# Reading a nanobody interface with ribosomal protein uL24

The target is bacterial large ribosomal subunit protein uL24: MKIKTGDKVRVITGKEKGKEGAVLQVFPQLERVVVEGINLSTRHLRARSKDAPGQKIRFPAPIHISNVSLISAKSGKSGRVGYKIIEKDGVRTKIRVLRSKGTSEDIE

The starting binder is a 125-residue nanobody: QLQLQESGPGLVKPSETLSLTCTVSGGSVSNSDYYWGWIRQPPGKGLEWIGHILFGRFADYNPSLENRVTISVDTSKNQFSLKLSSVTAADTAVYYCARATLLQLRRGDPEAWYRGQGTLVTVSS

Here is the predicted structure of the unmutated complex.
């Protein structure tokens, strides 16, 4: 998946636009991620008995990866995720690159 | 197999800090698929969610407790902990450490979360 756990991202749309945070979870099949401190939701639990009043559970709701941009820890630049294939010790691997206008930066 | 084991003092004096540790075996507190948390059950009452932590760094707490509670992770010992400050008799309960997925948090059913056997903490002089 383009975005991985531990990546730093910036929210680029919506009410939380401009906020940055670390990716805590990824859901590849949904193309969604959980970002630290972003899109917090509350689940309200109804009272279960006279001695067990209702309570609230908070959790971060996943956001779609189209709503974030990757921030390079090395350069601080943000951009789109691309890939390139490298060969090391006879093994071909695909690594991520950060594509910004006119440049490409290895981020692995 | 995953095991969660609560440890800490069973008796705490009023106004002091309740401190518990959960030791995780058969899994990792660093696994980003899981929230690691604490729930408690006061005598004769239902389960109350205290809080949880994801990825060792993002914590959320029950709003009724958030001014007094801290959950932290020690990845080198594969443990997470609870500190609840300024305790009173109302904080007497069986305390459980627990593990939940995001889906389990969204369903809001803490009784269904995987948890340890629990430890009774009594707040008394």
């Amino acid at each position: 998946m383009k975005i991985k756990t531990g990546d730093k991202v910036r929210v680029i749309t919506g009410k939380e636009k401009g906020k940055e945070g670390a990716v805590l979870q990824v859901f590849p099949q949904l193309e969604r991620v959980v970002v630290e401190g972003i899109n917090l939701s509350t689940r309200h639990l109804r009272a279960r008995s006279k001695d067990a009043p209702g309570q609230k559970i908070r959790f971060p709701a996943p956001i779609h990866i189209s709503n974030v941009s990757l921030i390079s820890a090395k350069s601080g630049k943000s951009g789109r995720v691309g890939y390139k294939i490298i060969e090391k010790d006879g093994v071909r691997t695909k690594i991520r690159v950060l594509r910004s206008k006119g440049t490409s930066e290895d981020i692995e | 197999q995953l095991q969660l084991q609560e440890s800490g003092p069973g008796l705490v004096k009023p106004s002091e800090t309740l401190s518990l540790t959960c030791t995780v075996s058969g899994g990792s507190v660093s696994n980003s698929d899981y929230y690691w948390g604490w729930i408690r059950q006061p005598p004769g009452k239902g389960l109350e969610w205290i809080g949880h932590i994801l990825f060792g760094r993002f914590a959320d707490y029950n709003p009724s407790l958030e001014n007094r509670v801290t959950i932290s992770v020690d990845t080198s010992k594969n443990q997470f902990s609870l500190k609840l400050s300024s305790v009173t008799a109302a904080d007497t309960a069986v305390y459980y450490c627990a593990r939940a997925t995001l889906l389990q948090l969204r369903r809001g059913d803490p009784e269904a979360w995987y948890r340890g056997q629990g430890t009774l903490v009594t707040v008394s002089s």

The site consists mostly of target strands. CDR1 and CDR2 cover target Leu24, Gln25 and Glu36, the framework runs along target Gln55 to Arg58, and CDR3 lies over a hydrophobic surface around target Ile57 and Phe59.

All structures and binding outcomes here are computed, and none has been measured. Numbering is sequential along each chain and follows no antibody scheme. Target residues are always labelled as such, and the rest belong to the binder. Each variant is built on the current lead, meaning the best design so far, and compared with it.

## CDR3 and the hydrophobic surface

Predicted binding by the variant with Leu105Trp, Arg106Tyr and Gly108Ile trails that of the starting design. Leu105 and Arg106 originally rest on target Phe59, Arg106 has a backbone hydrogen bond to target Arg43, and Gly108 only skims the surface. Bulkier hydrophobic residues may crowd this loop, but the variant cannot be placed reliably enough to tell.

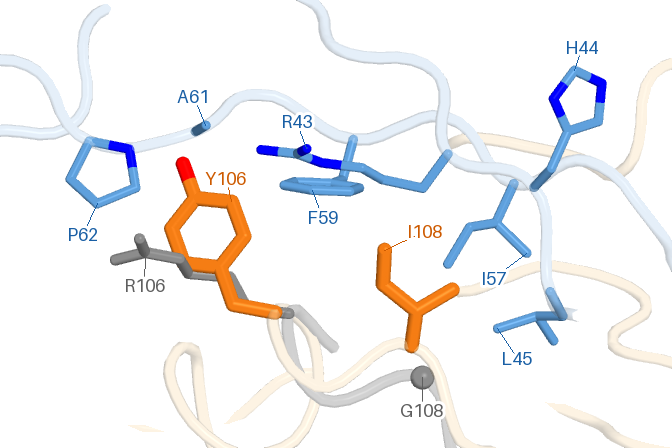
Gly108Ile and Arg106Tyr, with old side chains in gray, new ones in orange, and target residues including Arg43, Leu45 and Phe59 in blue. Here and below, any dashes link polar atoms that lie close in one sampled model; the text counts only contacts that most of the models share.

With Leu105Trp alone, modelled recognition of the target is poorer. The leucine lies against target Phe59, whereas the tryptophan variant has no dependable pose. A large, rigid indole may simply not fit the space that leucine occupies.

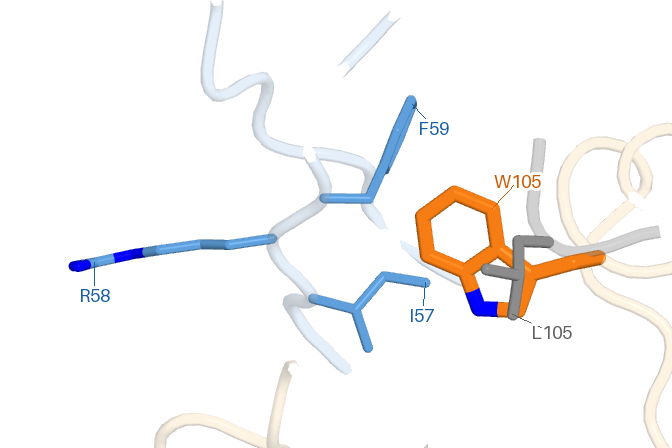
Leu105Trp beside target Ile57, Arg58 and Phe59.

Next come Tyr35Leu, Arg57Ile and Leu102Val, one in each CDR, and predicted binding deteriorates sharply. In the lead, Tyr35 hydrogen-bonds to target Gln25, Arg57 forms a salt bridge with target Glu36, and Leu102 sits among target Phe27, Phe59 and Pro62. The new geometry is uncertain. The replacements remove polar groups and shorten a hydrophobic side chain, and any of these changes could contribute.

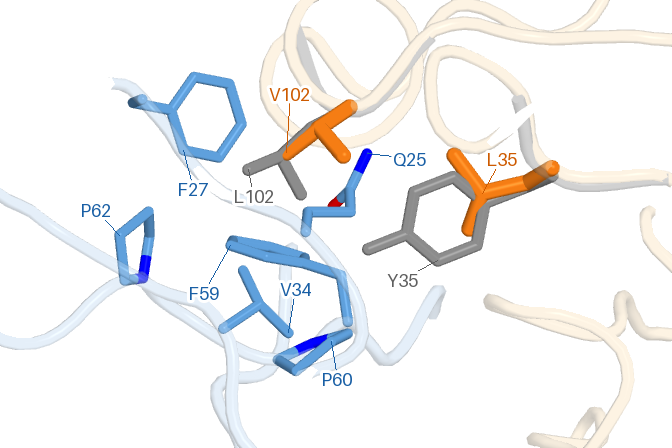
Leu102Val and Tyr35Leu, laid onto the earlier design's pose, near target Gln25, Phe27, Phe59 and Pro60.

With Pro110Glu in CDR3, the binder's hold is expected to loosen. Pro110 leans on target Leu45 and Ile57. No trustworthy pose emerges for the variant, but a carboxylate is plausibly a poor partner for those aliphatic side chains. The starting design remains the current lead.

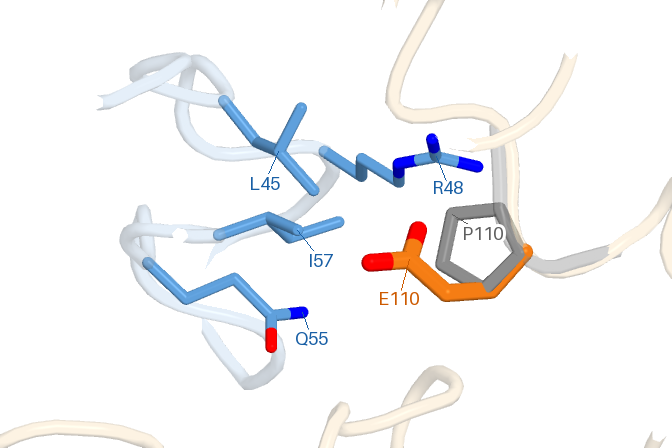
Pro110Glu, laid onto the earlier design's pose, near target Leu45, Arg48 and Ile57.

## CDR2 and its neighbours around target Glu36

Phe58Ser strengthens predicted binding and becomes the current lead. The CDR2 phenylalanine contacts target Leu24, Glu36, Leu40 and Pro60, while serine only grazes target Glu36. Phe55 also leaves target Thr5 and Leu24, and Arg106 loses its backbone hydrogen bond. These losses do not explain the improvement.

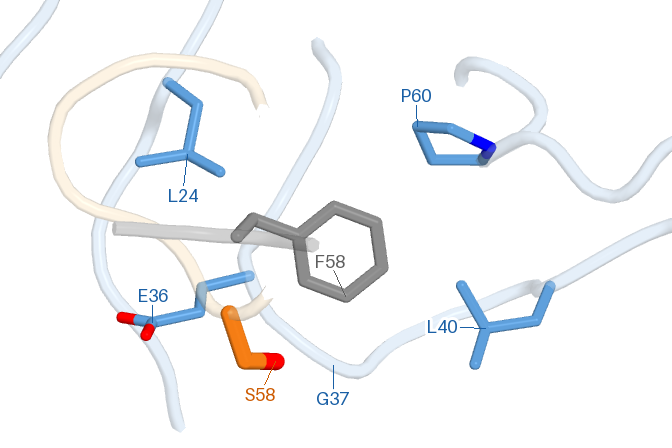
Phe58Ser among target Leu24, Glu36, Leu40 and Pro60.

The combination of Ser58His, Asp60Thr and Pro110Leu is worth a look, because it improves computed binding. His58 reaches target Leu24 and Glu36. Thr60 in CDR2 settles against target Arg58 and Leu110 against target Ile57, where their predecessors in the serine lead make only glancing contact. Some contacts go, including the His52 hydrogen bond to the target backbone and Trp113 against target Ile57. Closer packing may outweigh that, though no single mutation can take the credit. All three carry forward.

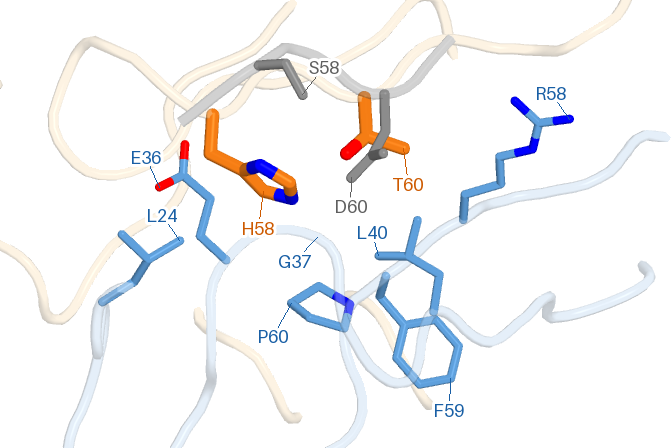
Asp60Thr and Ser58His with target Leu24, Glu36 and Arg58.

Predicted binding by the Arg57Ile variant falls short of the current lead's. Arginine pairs its positive charge with target Glu36, while the shorter, neutral isoleucine hardly reaches it. The lost salt bridge is the likely cost.

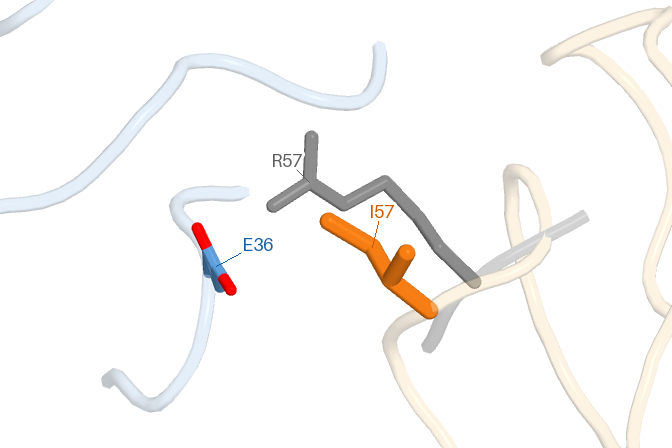
Arg57Ile opposite target Glu36.

In the variant with His58Ser, Arg106Met and Arg107Ser, modelled recognition is poorer. Ser58 gives up the histidine's packing on target Leu24 and Glu36, although Arg57 moves against them, and Phe55 leaves target Thr5. In CDR3, Met106 keeps target Phe59 and adds target Pro62, while position 107 stays peripheral. Either the thinner CDR2 packing or the loss of positive charge could be responsible.

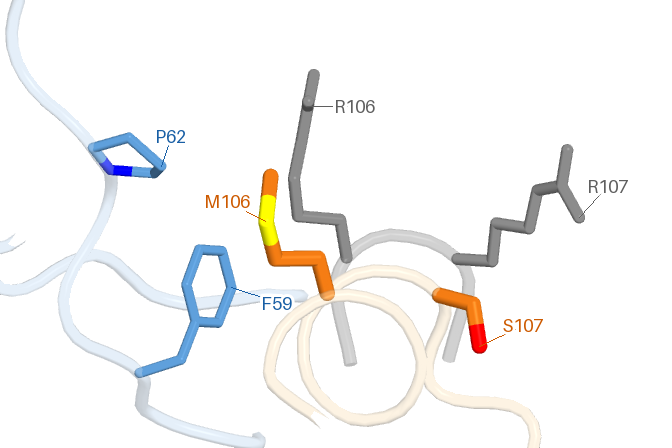
Arg106Met and Arg107Ser near target Phe59 and Pro62.

For His58Tyr, predicted binding improves, giving a new current lead. Tyrosine retains target Leu24 and Glu36 and extends to target Gly37 and Pro60. That broader fit probably helps, but a ring alone cannot be the explanation, since phenylalanine loses to serine here. The hydroxyl may suit this partly polar patch, or the mutations acquired since then may change how a ring sits.

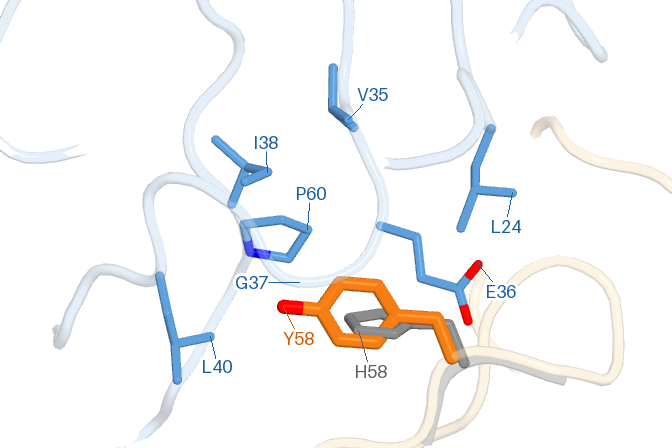
His58Tyr against target Leu24, Glu36, Gly37 and Pro60.

With Tyr58Ser, Thr60Glu and Arg106Met together, the hold on the target is expected to loosen. Serine keeps only a light touch on target Glu36, Glu60 lacks threonine's close contact with target Arg58, and Phe55 comes off target Thr5 and Leu24. Met106 stays on target Phe59, so the trouble seems to lie in CDR2. Placing an acid near an arginine does not guarantee a salt bridge.

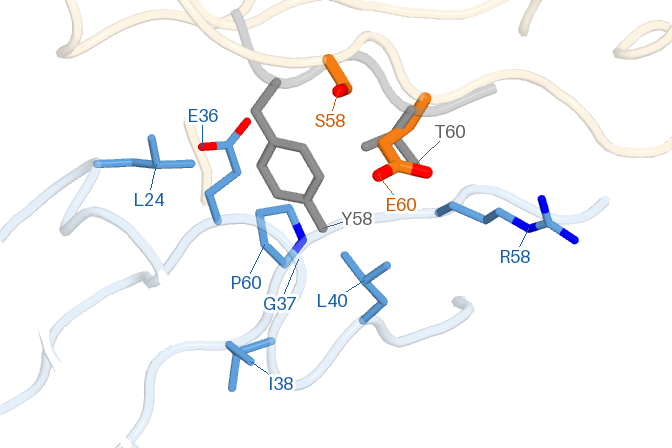
Tyr58Ser and Thr60Glu near target Leu24, Glu36, Leu40 and Arg58.

Combining Tyr35Met, Thr60Tyr and Gly108Val greatly weakens predicted binding. Tyr60 spreads from target Arg58 onto target Leu40 and Pro60, and Val108 packs against target Arg43 and Leu45, which glycine only brushes. Met35, however, has no stable contact to replace the tyrosine's hydrogen bond and packing, and Leu54 shifts off target Leu24 and Gln25. Added contact elsewhere apparently cannot make up for disturbing this patch, though the effects are not separated.

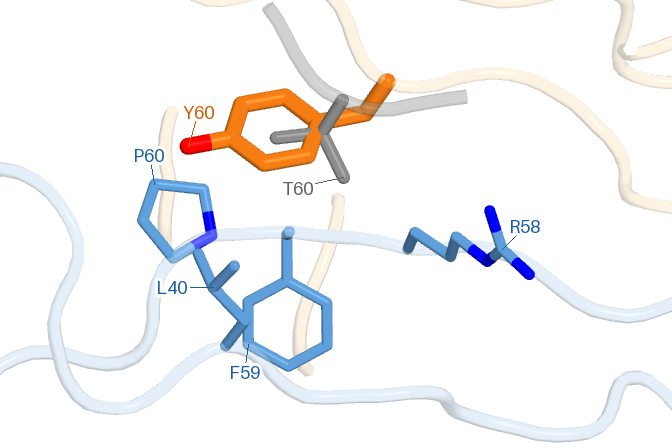
Thr60Tyr beside target Leu40, Arg58 and Pro60.

The set His52Ile, Phe55His and Arg107Gln deserves a look, because it severely impairs computed binding. Ile52 meets target Ile57, where histidine only grazes target Arg58. His55 swaps packing on target Leu24 for a hydrogen bond to its backbone, and the formerly peripheral position 107 gains a backbone hydrogen bond to target Arg46. Framework Trp49 gains contacts too, but Tyr35 stops packing on target Gln25 and Pro60, and Gly46 loses its backbone bond to target Asp51. This suggests an unfavorable shift across the interface.

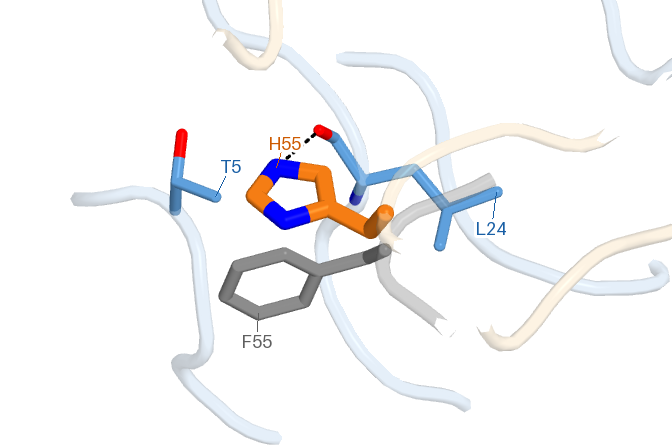
Phe55His next to target Thr5 and Leu24.

Modelled binding by the Thr60Asp variant trails that of the current lead. Both residues lie against target Arg58, but aspartate does not recover the salt bridge it has in the starting design. Nearby Tyr58 moves off target Glu36 and Gly37 and onto target Leu40. Threonine may therefore help partly by keeping its neighbour well seated.

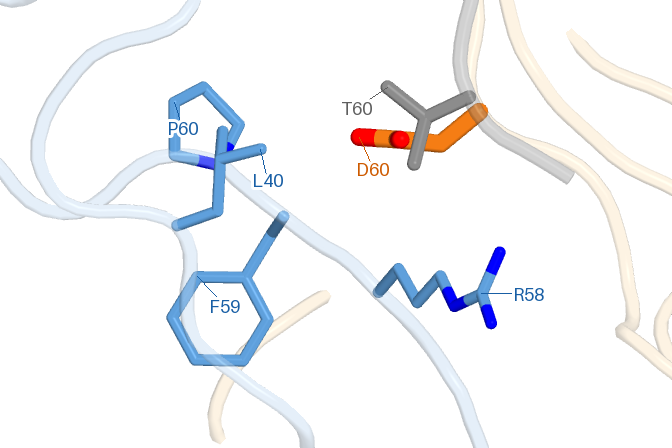
Thr60Asp with target Leu40, Arg58, Phe59 and Pro60.

In the Arg57Lys variant, predicted recognition is far poorer. Arginine both rests on target Leu24 and pairs with target Glu36, while lysine makes no lasting contact. Phe55 also loses target Leu24, and Tyr58 loses target Pro60. Since isoleucine falls short as well, the position seems to need the reach and flat, hydrogen-bonding guanidinium of arginine, beyond positive charge or hydrophobicity alone.

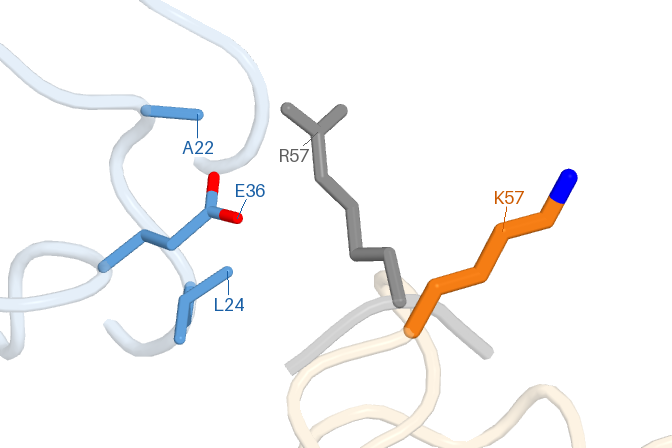
Arg57Lys near target Ala22, Leu24 and Glu36.

## The loops around target Gln25 and Phe59

For Leu102Thr in CDR3, computed binding deteriorates. Leucine fills a hydrophobic spot formed by target Phe27, Phe59 and Pro62, of which threonine keeps only the proline. Thr102 hydrogen-bonds to target Gln25, but Tyr35 loses its own bond and packing there. New backbone hydrogen bonds involving Thr60 and Arg106 apparently do not repay those losses.

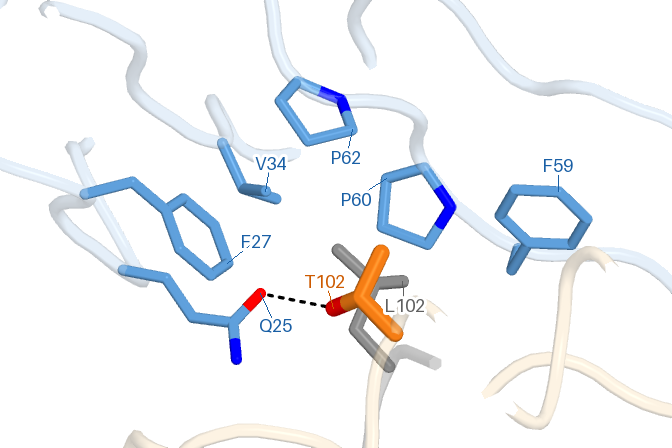
Leu102Thr among target Gln25, Phe27, Phe59 and Pro62.

With Tyr35Leu on its own, the binder's hold is predicted to loosen drastically. The CDR1 tyrosine lies against target Gln25 and Pro60 and hydrogen-bonds to the glutamine. The variant's pose is unresolved, but leucine has neither the ring nor the hydroxyl. This mutation could account for much of the drop in the earlier triple variant containing it.

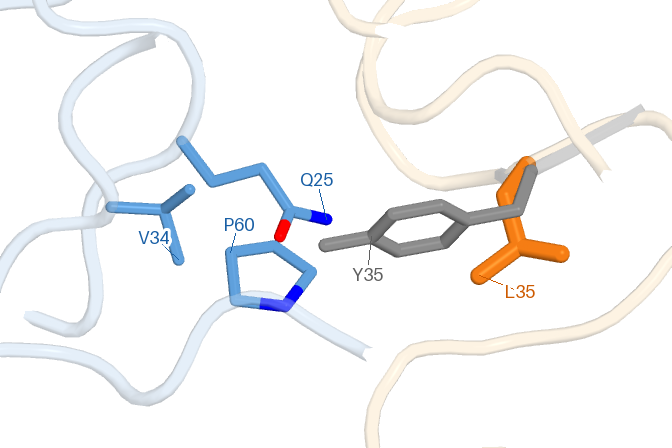
Tyr35Leu, laid onto the earlier design's pose, near target Gln25, Val34 and Pro60.

Phe55Ala strengthens modelled binding and is carried into the current lead. The CDR2 phenylalanine touches target Thr5 and Leu24, and alanine keeps only the leucine. The contacts alone do not account for the gain. Possibly a methyl group supplies the useful packing and is easier for the loop to accommodate.

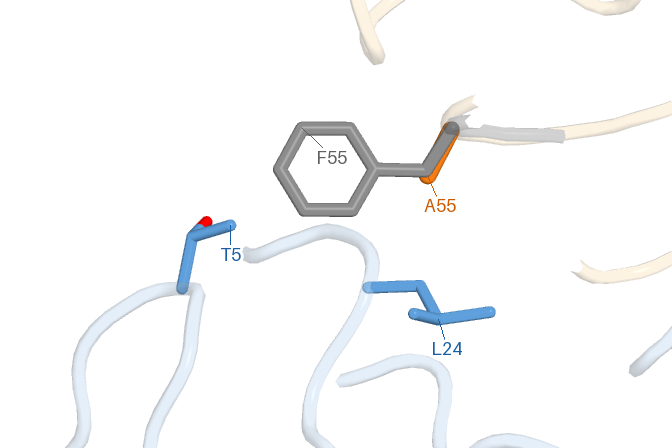
Phe55Ala beside target Thr5 and Leu24.

Tyr35Trp is worth a look, because it impairs predicted binding. Tryptophan preserves the hydrogen bond to target Gln25 and the contact with target Pro60, but no longer packs against the glutamine. Although Thr60 gains a bond to the target backbone, Leu105 leaves target Phe59 and Leu110 leaves target Ile57. The larger ring may displace CDR3, while the surviving hydrogen bond may explain why it costs less than leucine.

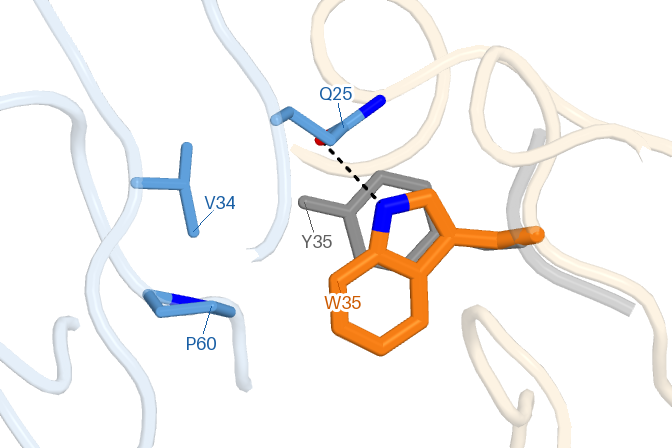
Tyr35Trp with target Gln25, Val34 and Pro60.

Predicted binding by the Arg106Met variant resembles that of the current lead, which keeps its arginine. Both side chains lie on target Phe59, suggesting that a long, flexible chain matters more here than charge. The earlier losses in variants containing Arg106Met therefore probably come from the accompanying mutations.

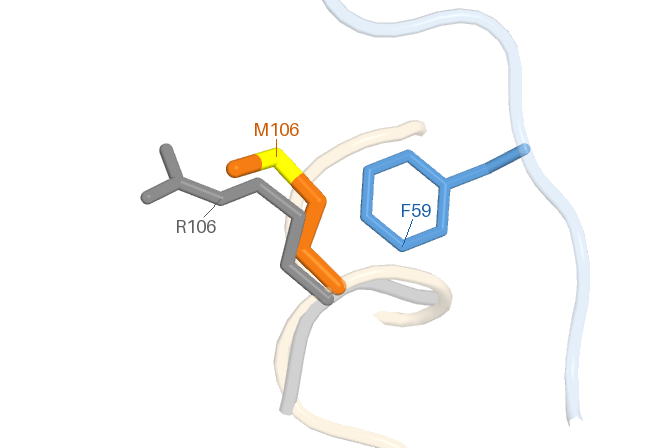
Arg106Met against target Phe59.

## The interface as a whole

The best design carries Phe55Ala, Phe58Tyr, Asp60Thr and Pro110Leu. It has a confidently modelled interface and is predicted to bind far better than the start.

Its sequence is: QLQLQESGPGLVKPSETLSLTCTVSGGSVSNSDYYWGWIRQPPGKGLEWIGHILAGRYATYNPSLENRVTISVDTSKNQFSLKLSSVTAADTAVYYCARATLLQLRRGDLEAWYRGQGTLVTVSS

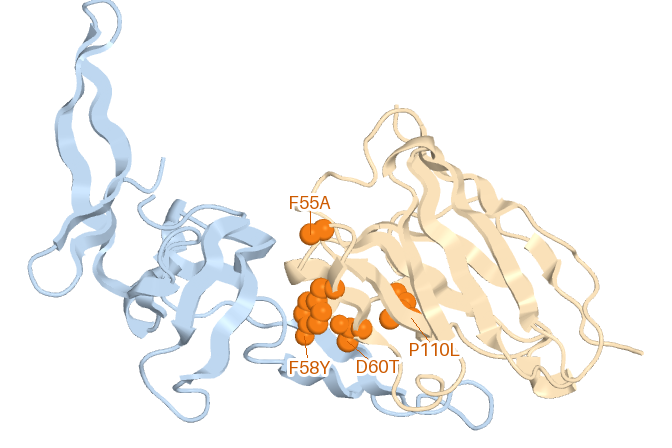
The final complex, with the target in pale blue, the binder in pale orange, and side chains that differ from the start as orange spheres.

For this site on uL24, the predictions favor tyrosine at binder position 35 to pack and hydrogen-bond against target Gln25, arginine at 57 to pair with target Glu36, and leucine at 102 to meet target Phe27, Phe59 and Pro62. The framework adds Trp49 along target Gln55 to Arg58 and a salt bridge from Glu66 to target Arg58, although no variant tests these.

In CDR2, the predictions prefer alanine to phenylalanine at 55, tyrosine to histidine at 58, and threonine to aspartate at 60. In CDR3, they favor leucine over tryptophan at 105 and accept either arginine or methionine at 106. Leucine at 110 is a reasonable partner for target Ile57, but its contribution is never isolated.

They argue against aliphatic residues at 35, lysine or isoleucine at 57, a small polar residue at 102, and acids at 60 or 110. They also discourage adding bulk or hydrogen bonds where doing so unseats Tyr35 from target Gln25.